# Substitutions in a minibinder against a Coat F domain protein

A phenylalanine closes the target's sequence, lying in a loop beside an otherwise helical binding site. The target is a Coat F domain protein from Lachnospiraceae, and a 70-residue minibinder meets it with two helices.

Target sequence: MIDVQKQLDEVIRLNIEKQQAMTKIHKSTHKSVGRCLLELSPDEKQQALNKVQKFYNTKIDGIYQGINNQLQAAGQPLLTNPF

Starting binder: SKKLEEELKLLEEQLSTLKKIKKFVEKFMKDNGLEDDQRKKQILQQVNNMIRSTESEIAGVKNAIRAESQ

Folding the sequences together gives this model.
């Protein structure tokens, strides 16, 4: 039995972590390659943003799938991911 | 410049998402009787701080765009 309240608490945490990671990427100007600092290109920044979004969105979608599998089995209305 | 306008778009999307998170947390607290829960209050304060910081960055980028147009 999935505790929906605890799972939605986790969704909140993941969304906040996602935004914090995206803010960190927005503020980044360089990356470390070995002992050198290299300037981030716009494409590299966009790719980093895309990776963060995919990582967190996959986890959040997985949480909603787990909740909805249980709700569907119980004949109850499904939740929509509002994010 | 195009770079400043793209940055503004990204920041405004981030602000929109933060406001959705805030509303989600507020509804979650109301629906579960957690209005006085200290952990949830701290989460709201964290989200409010992120909103304020993002609004400040947006204002800065808008000022830079305005300066470029003169």
């Amino acid at each position: 039995m999935i505790d929906v309240q605890k799972q939605l608490d986790e969704v909140i945490r993941l969304n906040i972590e996602k935004q914090q990671a995206m803010t960190k990427i927005h503020k980044s100007t360089h990356k470390s390659v070995g002992r050198c600092l290299l300037e981030l290109s716009p494409d590299e920044k966009q790719q980093a943003l895309n990776k963060v979004q995919k990582f967190y969105n996959t986890k959040i979608d997985g949480i909603y799938q787990g909740i909805n599998n249980q709700l569907q089995a119980a004949g109850q209305p499904l939740l929509t991911n509002p994010f | 410049s195009k770079k400043l306008e793209e940055e503004l778009k990204l920041l405004e999307e981030q602000l929109s998402t933060l406001k959705k998170i805030k509303k989600f947390v507020e509804k979650f607290m109301k629906d579960n009787g957690l209005e006085d829960d200290q952990r949830k209050k701290q989460i709201l304060q964290q989200v409010n701080n992120m909103i304020r910081s993002t609004e400040s960055e947006i204002a800065g980028v808008k000022n830079a765009i305005r300066a470029e147009s003169q």

Every structure here is predicted, and every verdict on binding is computed from those structures rather than measured. Each variant is compared with the baseline, the best design so far.

## p.Leu10Arg

Leu10, in the binder's first helix, rests against target His26. Is p.Leu10Arg deleterious to binding? No, it is predicted to be advantageous, and it enters the baseline. Arginine still meets His26, while binder Met50 leaves target Gln19. These contacts do not explain the gain.

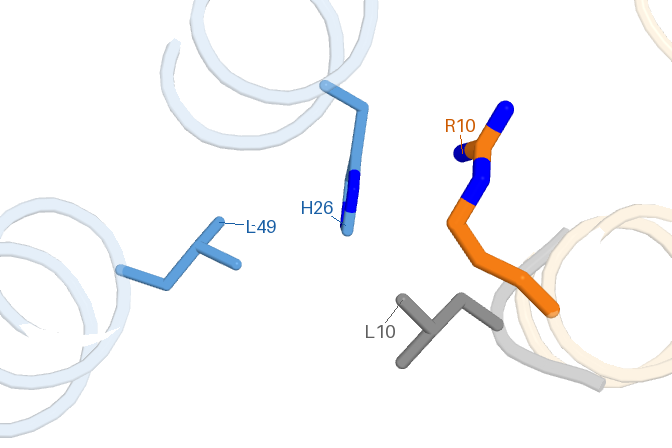
The p.Leu10Arg site, with the old side chain gray, the new one orange, and target His26 and Leu49 blue. Throughout, dashed lines are the polar contacts of just the one model drawn; some don't hold up in repeat predictions, and the text doesn't count them.

## p.Phe28Tyr

Further along that helix, Phe28 covers target Gln5, Leu8, Asp9 and Ile12. Is p.Phe28Tyr good or bad for binding? Bad, by prediction. Tyrosine retains Gln5 and Ile12 and hydrogen-bonds to the Gln5 backbone, but loses Leu8 and Asp9. Accommodating the hydroxyl may displace the ring.

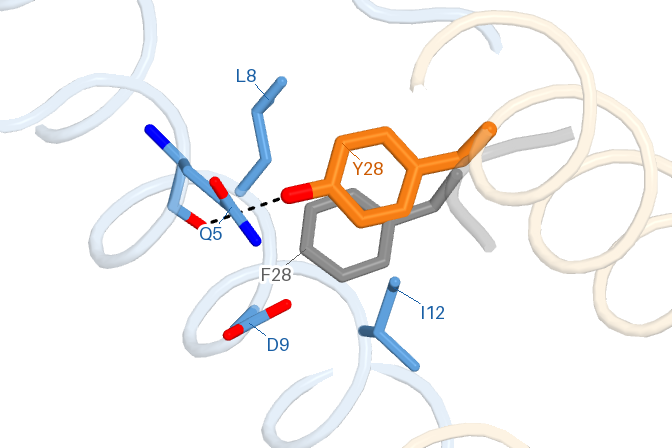
Substitution p.Phe28Tyr with target Gln5, Leu8, Asp9 and Ile12.

## p.Leu18Ala

The binder's first-helix Leu18 lies against target Gln19. Is it true that p.Leu18Ala would impair recognition? True, predicted recognition suffers greatly. Alanine hardly reaches Gln19. New hydrogen bonds from binder Gln14 and Asn32 apparently cannot replace leucine's bulk.

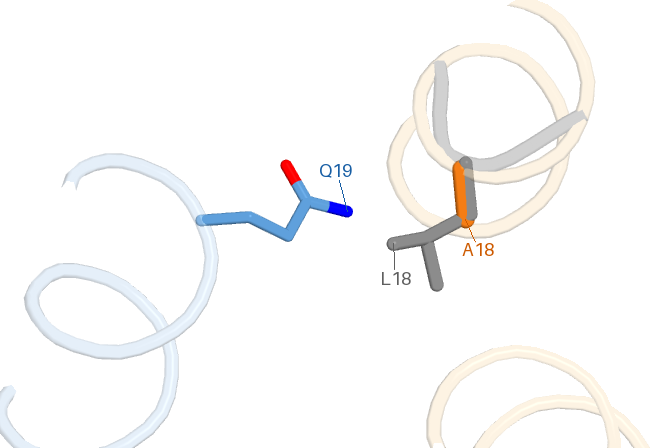
Substitution p.Leu18Ala with target Gln19.

## p.Lys3Asp

Lys3, early in the binder's first helix, has no lasting target contact. What does p.Lys3Asp do to binding? It leaves predicted binding about the same. Aspartate also finds no partner, so the charge reversal is probably too remote to matter.

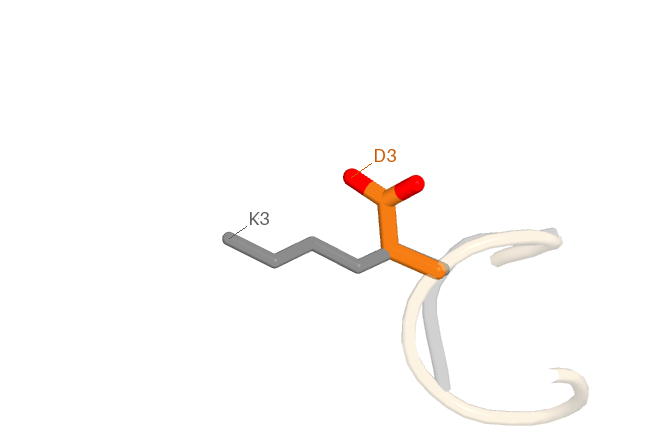
Substitution p.Lys3Asp, with no target residue near enough to draw.

## p.Lys40His

In the binder's second helix, Lys40 forms a salt bridge with target Asp9. How will p.Lys40His affect complex formation? It is predicted to be favored, and His40 joins Arg10 in the baseline. Histidine hydrogen-bonds to Asp9, while binder Arg39 takes over the salt bridge. The carboxylate may be better satisfied by this shared arrangement.

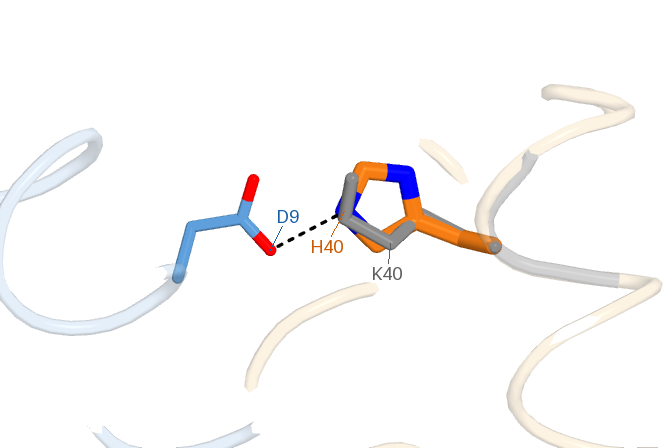
Substitution p.Lys40His with target Asp9.

## p.Phe28His

Binder Phe28 still covers target Gln5, Leu8, Asp9 and Ile12. Is p.Phe28His deleterious? No, it is neutral in the model, so phenylalanine stays. Histidine keeps the same neighbors and hydrogen-bonds to Asp9, suggesting that a compact polar ring also fits.

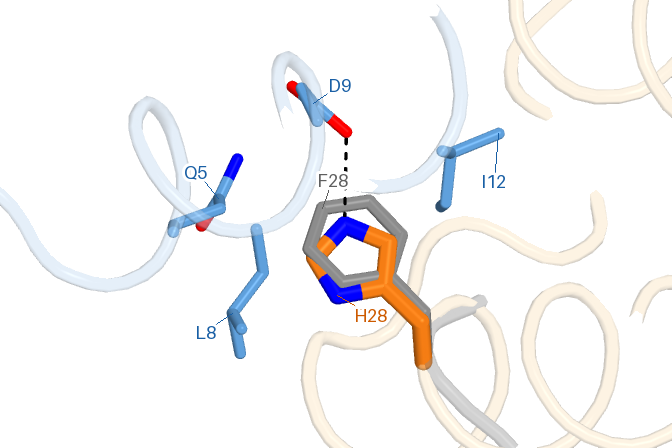
Substitution p.Phe28His with target Gln5, Leu8, Asp9 and Ile12.

## p.Ile43Asp

The binder's second-helix Ile43 only grazes target Ile12 and Ile16. Is p.Ile43Asp good or bad? Neither, for predicted binding. Aspartate contacts Ile16 and pairs with target Arg13, but approaches the like-charged target Asp9. Binder Arg39 also nears Arg13, and binder Glu57 loses its bridge to target Lys27. Gains and costs plausibly cancel.

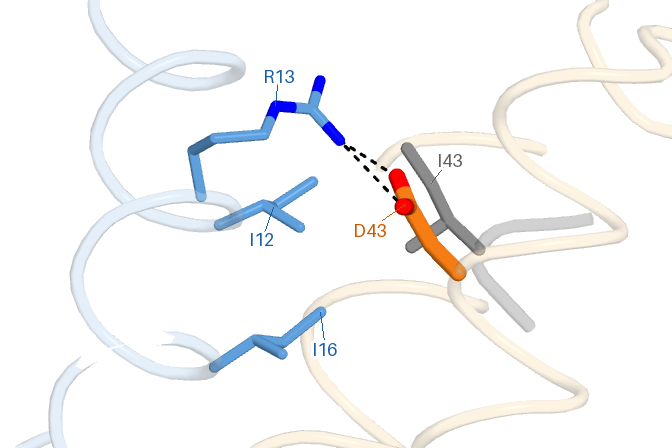
Substitution p.Ile43Asp with target Ile12, Arg13 and Ile16.

## p.Phe24His

From the binder's first helix, Phe24 nestles among target Val11, Ile12, Pro82 and Phe83. Would p.Phe24His impair recognition? Yes, modelled recognition is severely impaired. Histidine loses Val11 while retaining the others. This nonpolar pocket probably suits a larger, more hydrophobic ring.

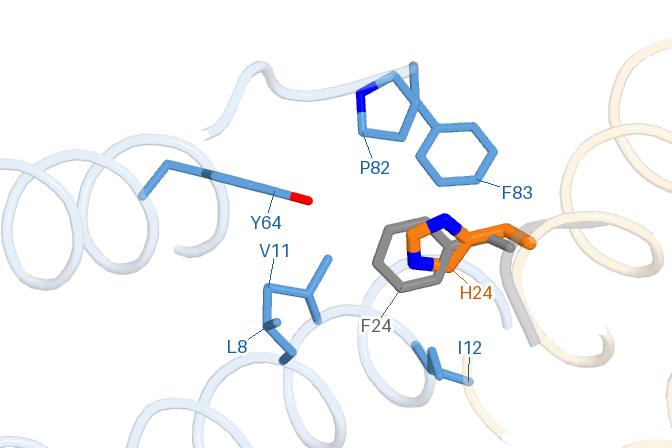
Substitution p.Phe24His with target residues including Val11, Ile12, Pro82 and Phe83.

## p.Arg39Lys

Arg39, on the binder's second helix, pairs with target Asp9. What does p.Arg39Lys do? Computed binding is essentially unchanged. Lysine preserves the salt bridge, so either positive side chain seems adequate.

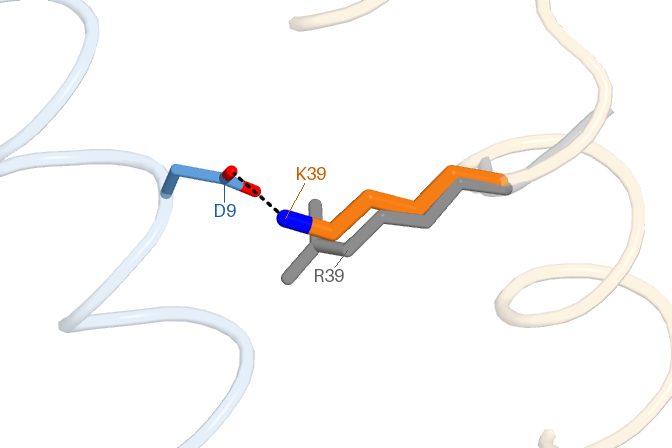
Substitution p.Arg39Lys with target Asp9.

## p.Leu34Phe

Leu34, in a binder loop, brushes target Gln5. What should p.Leu34Phe mean for complex formation? It is predicted to leave it unaffected. Phenylalanine settles against Gln5, to which binder Asn32 now hydrogen-bonds, but extra contact at this edge appears to add little.

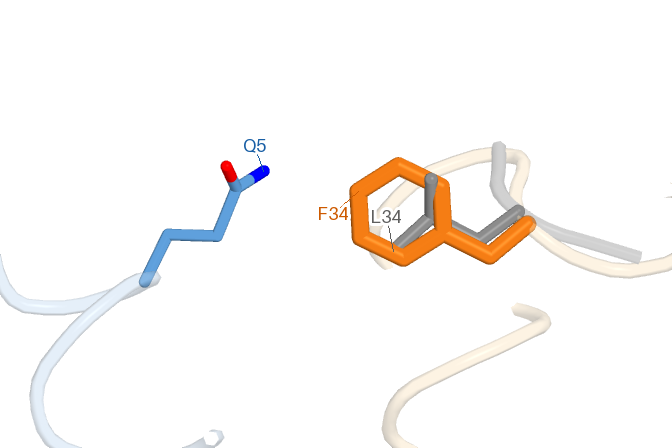
Substitution p.Leu34Phe with target Gln5.

## p.Asn32His

Asn32, late in the binder's first helix, leans on target Gln5. Does p.Asn32His harm binding? No, the prediction is neutral. Histidine maintains the contact and presumably does the same job.

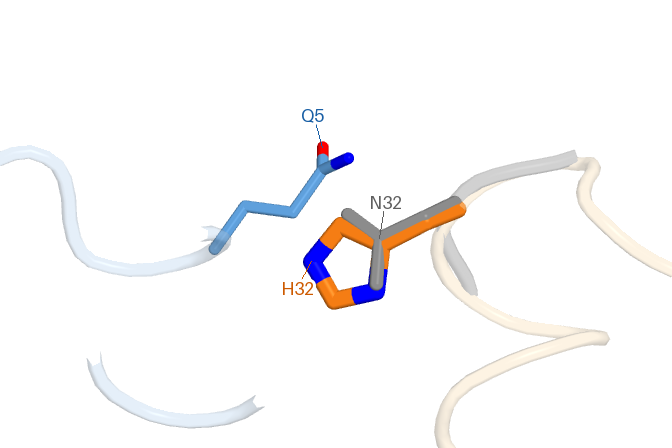
Substitution p.Asn32His with target Gln5.

## p.Phe24Glu

Binder Phe24 occupies the pocket of target Val11, Ile12, Pro82 and Phe83. Is p.Phe24Glu good or bad for binding? Very bad, as computed. The binder adopts a different pose, with glutamate near the likewise negative target Asp9. The cost of burying a charge probably disfavors the original arrangement.

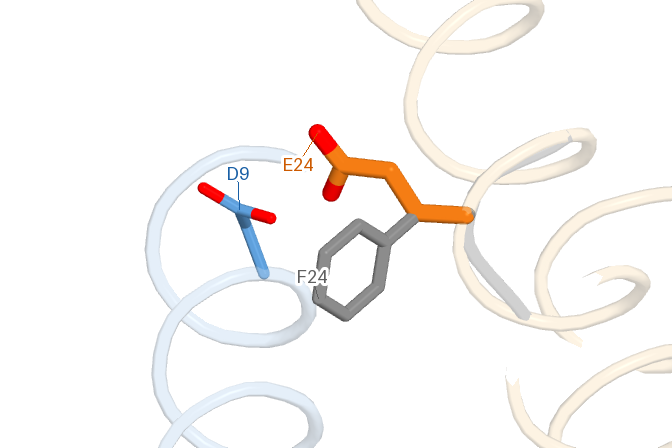
Substitution p.Phe24Glu with target Asp9, the old binder overlaid on the new pose.

## p.Val25Trp

The binder's first-helix Val25 sits against target Ile12. Is it true that p.Val25Trp would impair recognition? True, and the predicted loss is large. The binder can no longer be placed reliably, so its contacts are unknown. Tryptophan may simply overfill valine's space.

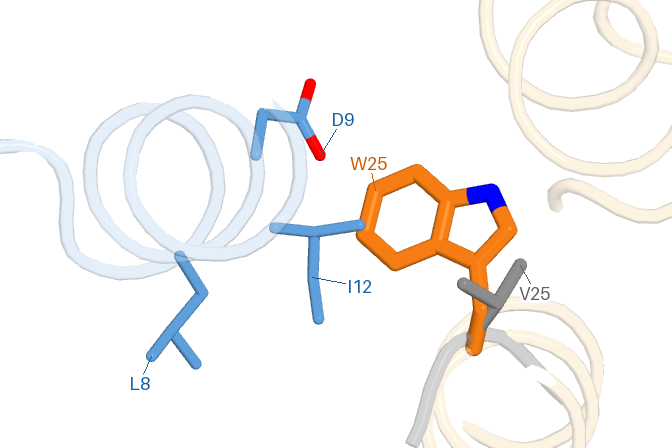
Substitution p.Val25Trp with target Leu8, Asp9 and Ile12.

## p.Gln14Met

Gln14, in the binder's first helix, skims target Gln19 and Thr23 in the baseline. What does p.Gln14Met do to binding? It leaves modelled binding much as it was. Methionine lies against target Met22 and Thr23. Binder Glu7 and Leu11 replace Arg10 at target His26, and binder Glu57 loses its salt bridge. The exchange seems roughly even.

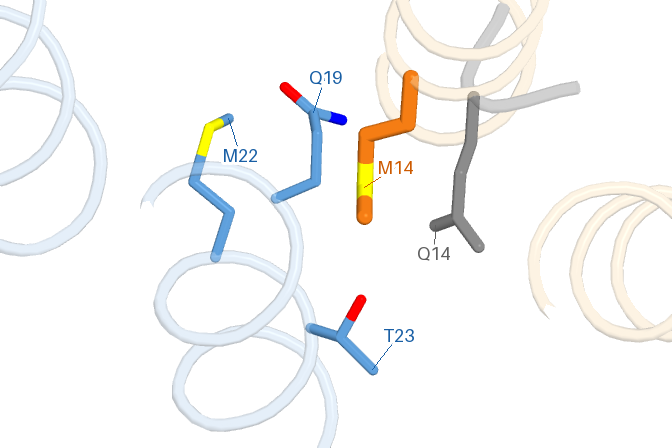
Substitution p.Gln14Met with target Gln19, Met22 and Thr23.

## p.Leu34Ile

The binder's loop residue Leu34 only just reaches target Gln5. How will complex formation respond to p.Leu34Ile? It is predicted to be unaffected. Isoleucine makes no persistent target contact, suggesting that the original touch is dispensable.

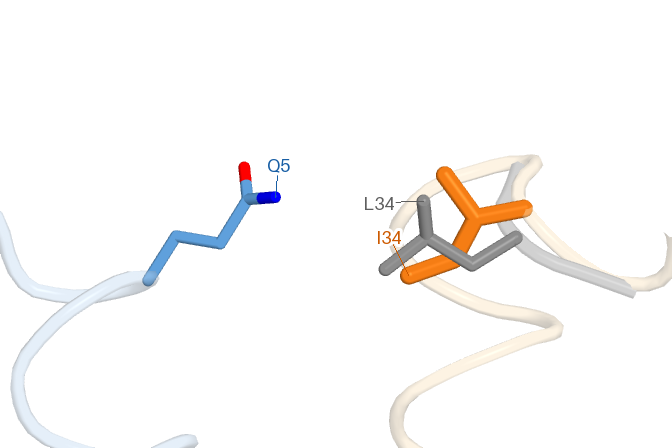
Substitution p.Leu34Ile with target Gln5.

## p.Val47Tyr

Val47, in the binder's second helix, presses against target Ile16. Is p.Val47Tyr deleterious to binding? Yes, strongly so in the prediction. No dependable arrangement of the complex emerges. A bulky ring may prevent the helices from approaching closely.

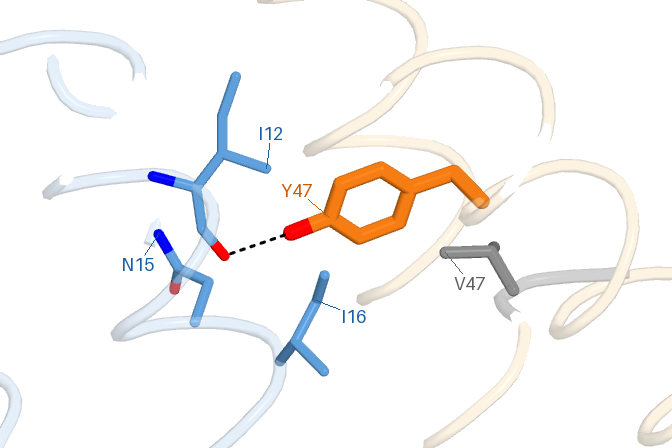
Substitution p.Val47Tyr with target Ile12, Asn15 and Ile16.

## p.Ile21Leu

The binder's first-helix Ile21 touches target Asn15 and Phe83. Is p.Ile21Leu good or bad for binding? Neither, according to the model. Leucine keeps both partners and adds target Ile16, so altered branching seems tolerable at this size.

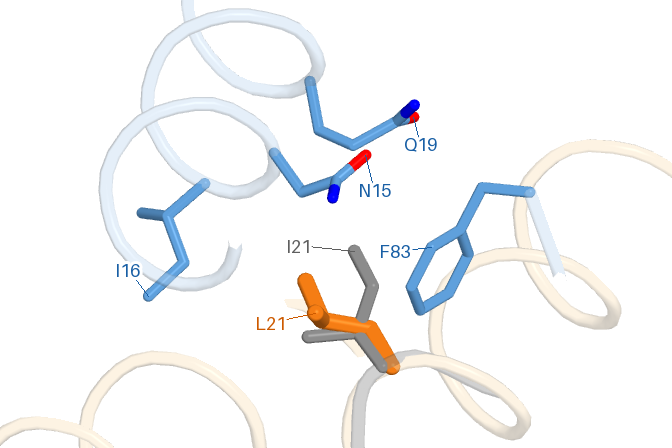
Substitution p.Ile21Leu with target Asn15, Ile16, Gln19 and Phe83.

## p.Phe28Trp

Binder Phe28 spans target Gln5, Leu8, Asp9 and Ile12. Would p.Phe28Trp impair recognition? Yes, predicted recognition falls sharply. Tryptophan retains these neighbors and hydrogen-bonds to Asp9, while binder Asn32 loses Gln5. The tolerated histidine has the same partners, so those alone cannot explain the drop. Given the tyrosine result, excess size is the likelier cause.

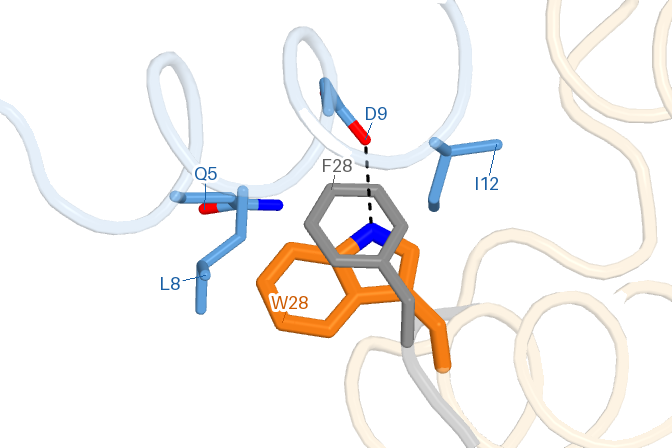
Substitution p.Phe28Trp with target Gln5, Leu8, Asp9 and Ile12.

## p.Ile21Val

Binder Ile21 reaches both Asn15 and Phe83 of the target. What does p.Ile21Val do? It impairs predicted binding. Valine holds Phe83 but loses Asn15. Since leucine is tolerated, the missing carbon probably matters more than the branching.

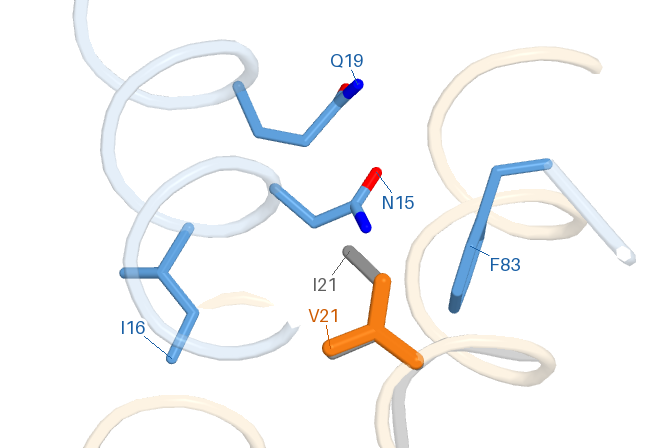
Substitution p.Ile21Val with target Asn15, Ile16, Gln19 and Phe83.

## The resulting design

The best design is p.Leu10Arg + p.Lys40His. It is predicted to bind far better than the starting binder, and its interface is modelled with confidence.

Final binder: SKKLEEELKRLEEQLSTLKKIKKFVEKFMKDNGLEDDQRHKQILQQVNNMIRSTESEIAGVKNAIRAESQ

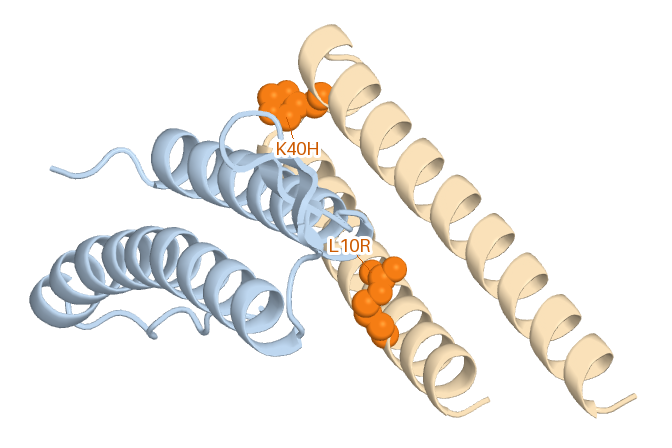
The whole complex, with the target pale blue, the binder pale orange, and binder Arg10 and His40 as orange spheres.

## What this target wants

The predictions favor a closely fitted hydrophobic core. Binder position 24 does best with phenylalanine against target Val11, Ile12, Pro82 and Phe83. Position 28 accepts phenylalanine or histidine, and position 21 isoleucine or leucine. Leu18 supplies the reach to target Gln19, while the compact Val25 and Val47 suit target Ile12 and Ile16, respectively.

Around that core, the predictions favor binder Arg10 beside target His26, and binder His40 with a positive residue at 39 facing target Asp9. Binder positions 3, 14, 32, 34 and 43 tolerate the substitutions tried without benefiting.

In the binder, the models argue against polar or charged replacements at 24, rings larger than phenylalanine at 28, bulky aromatics at 25 or 47, and shorter side chains at 18 or 21. An added hydrogen bond does not appear to make up for a poorer fit in the core.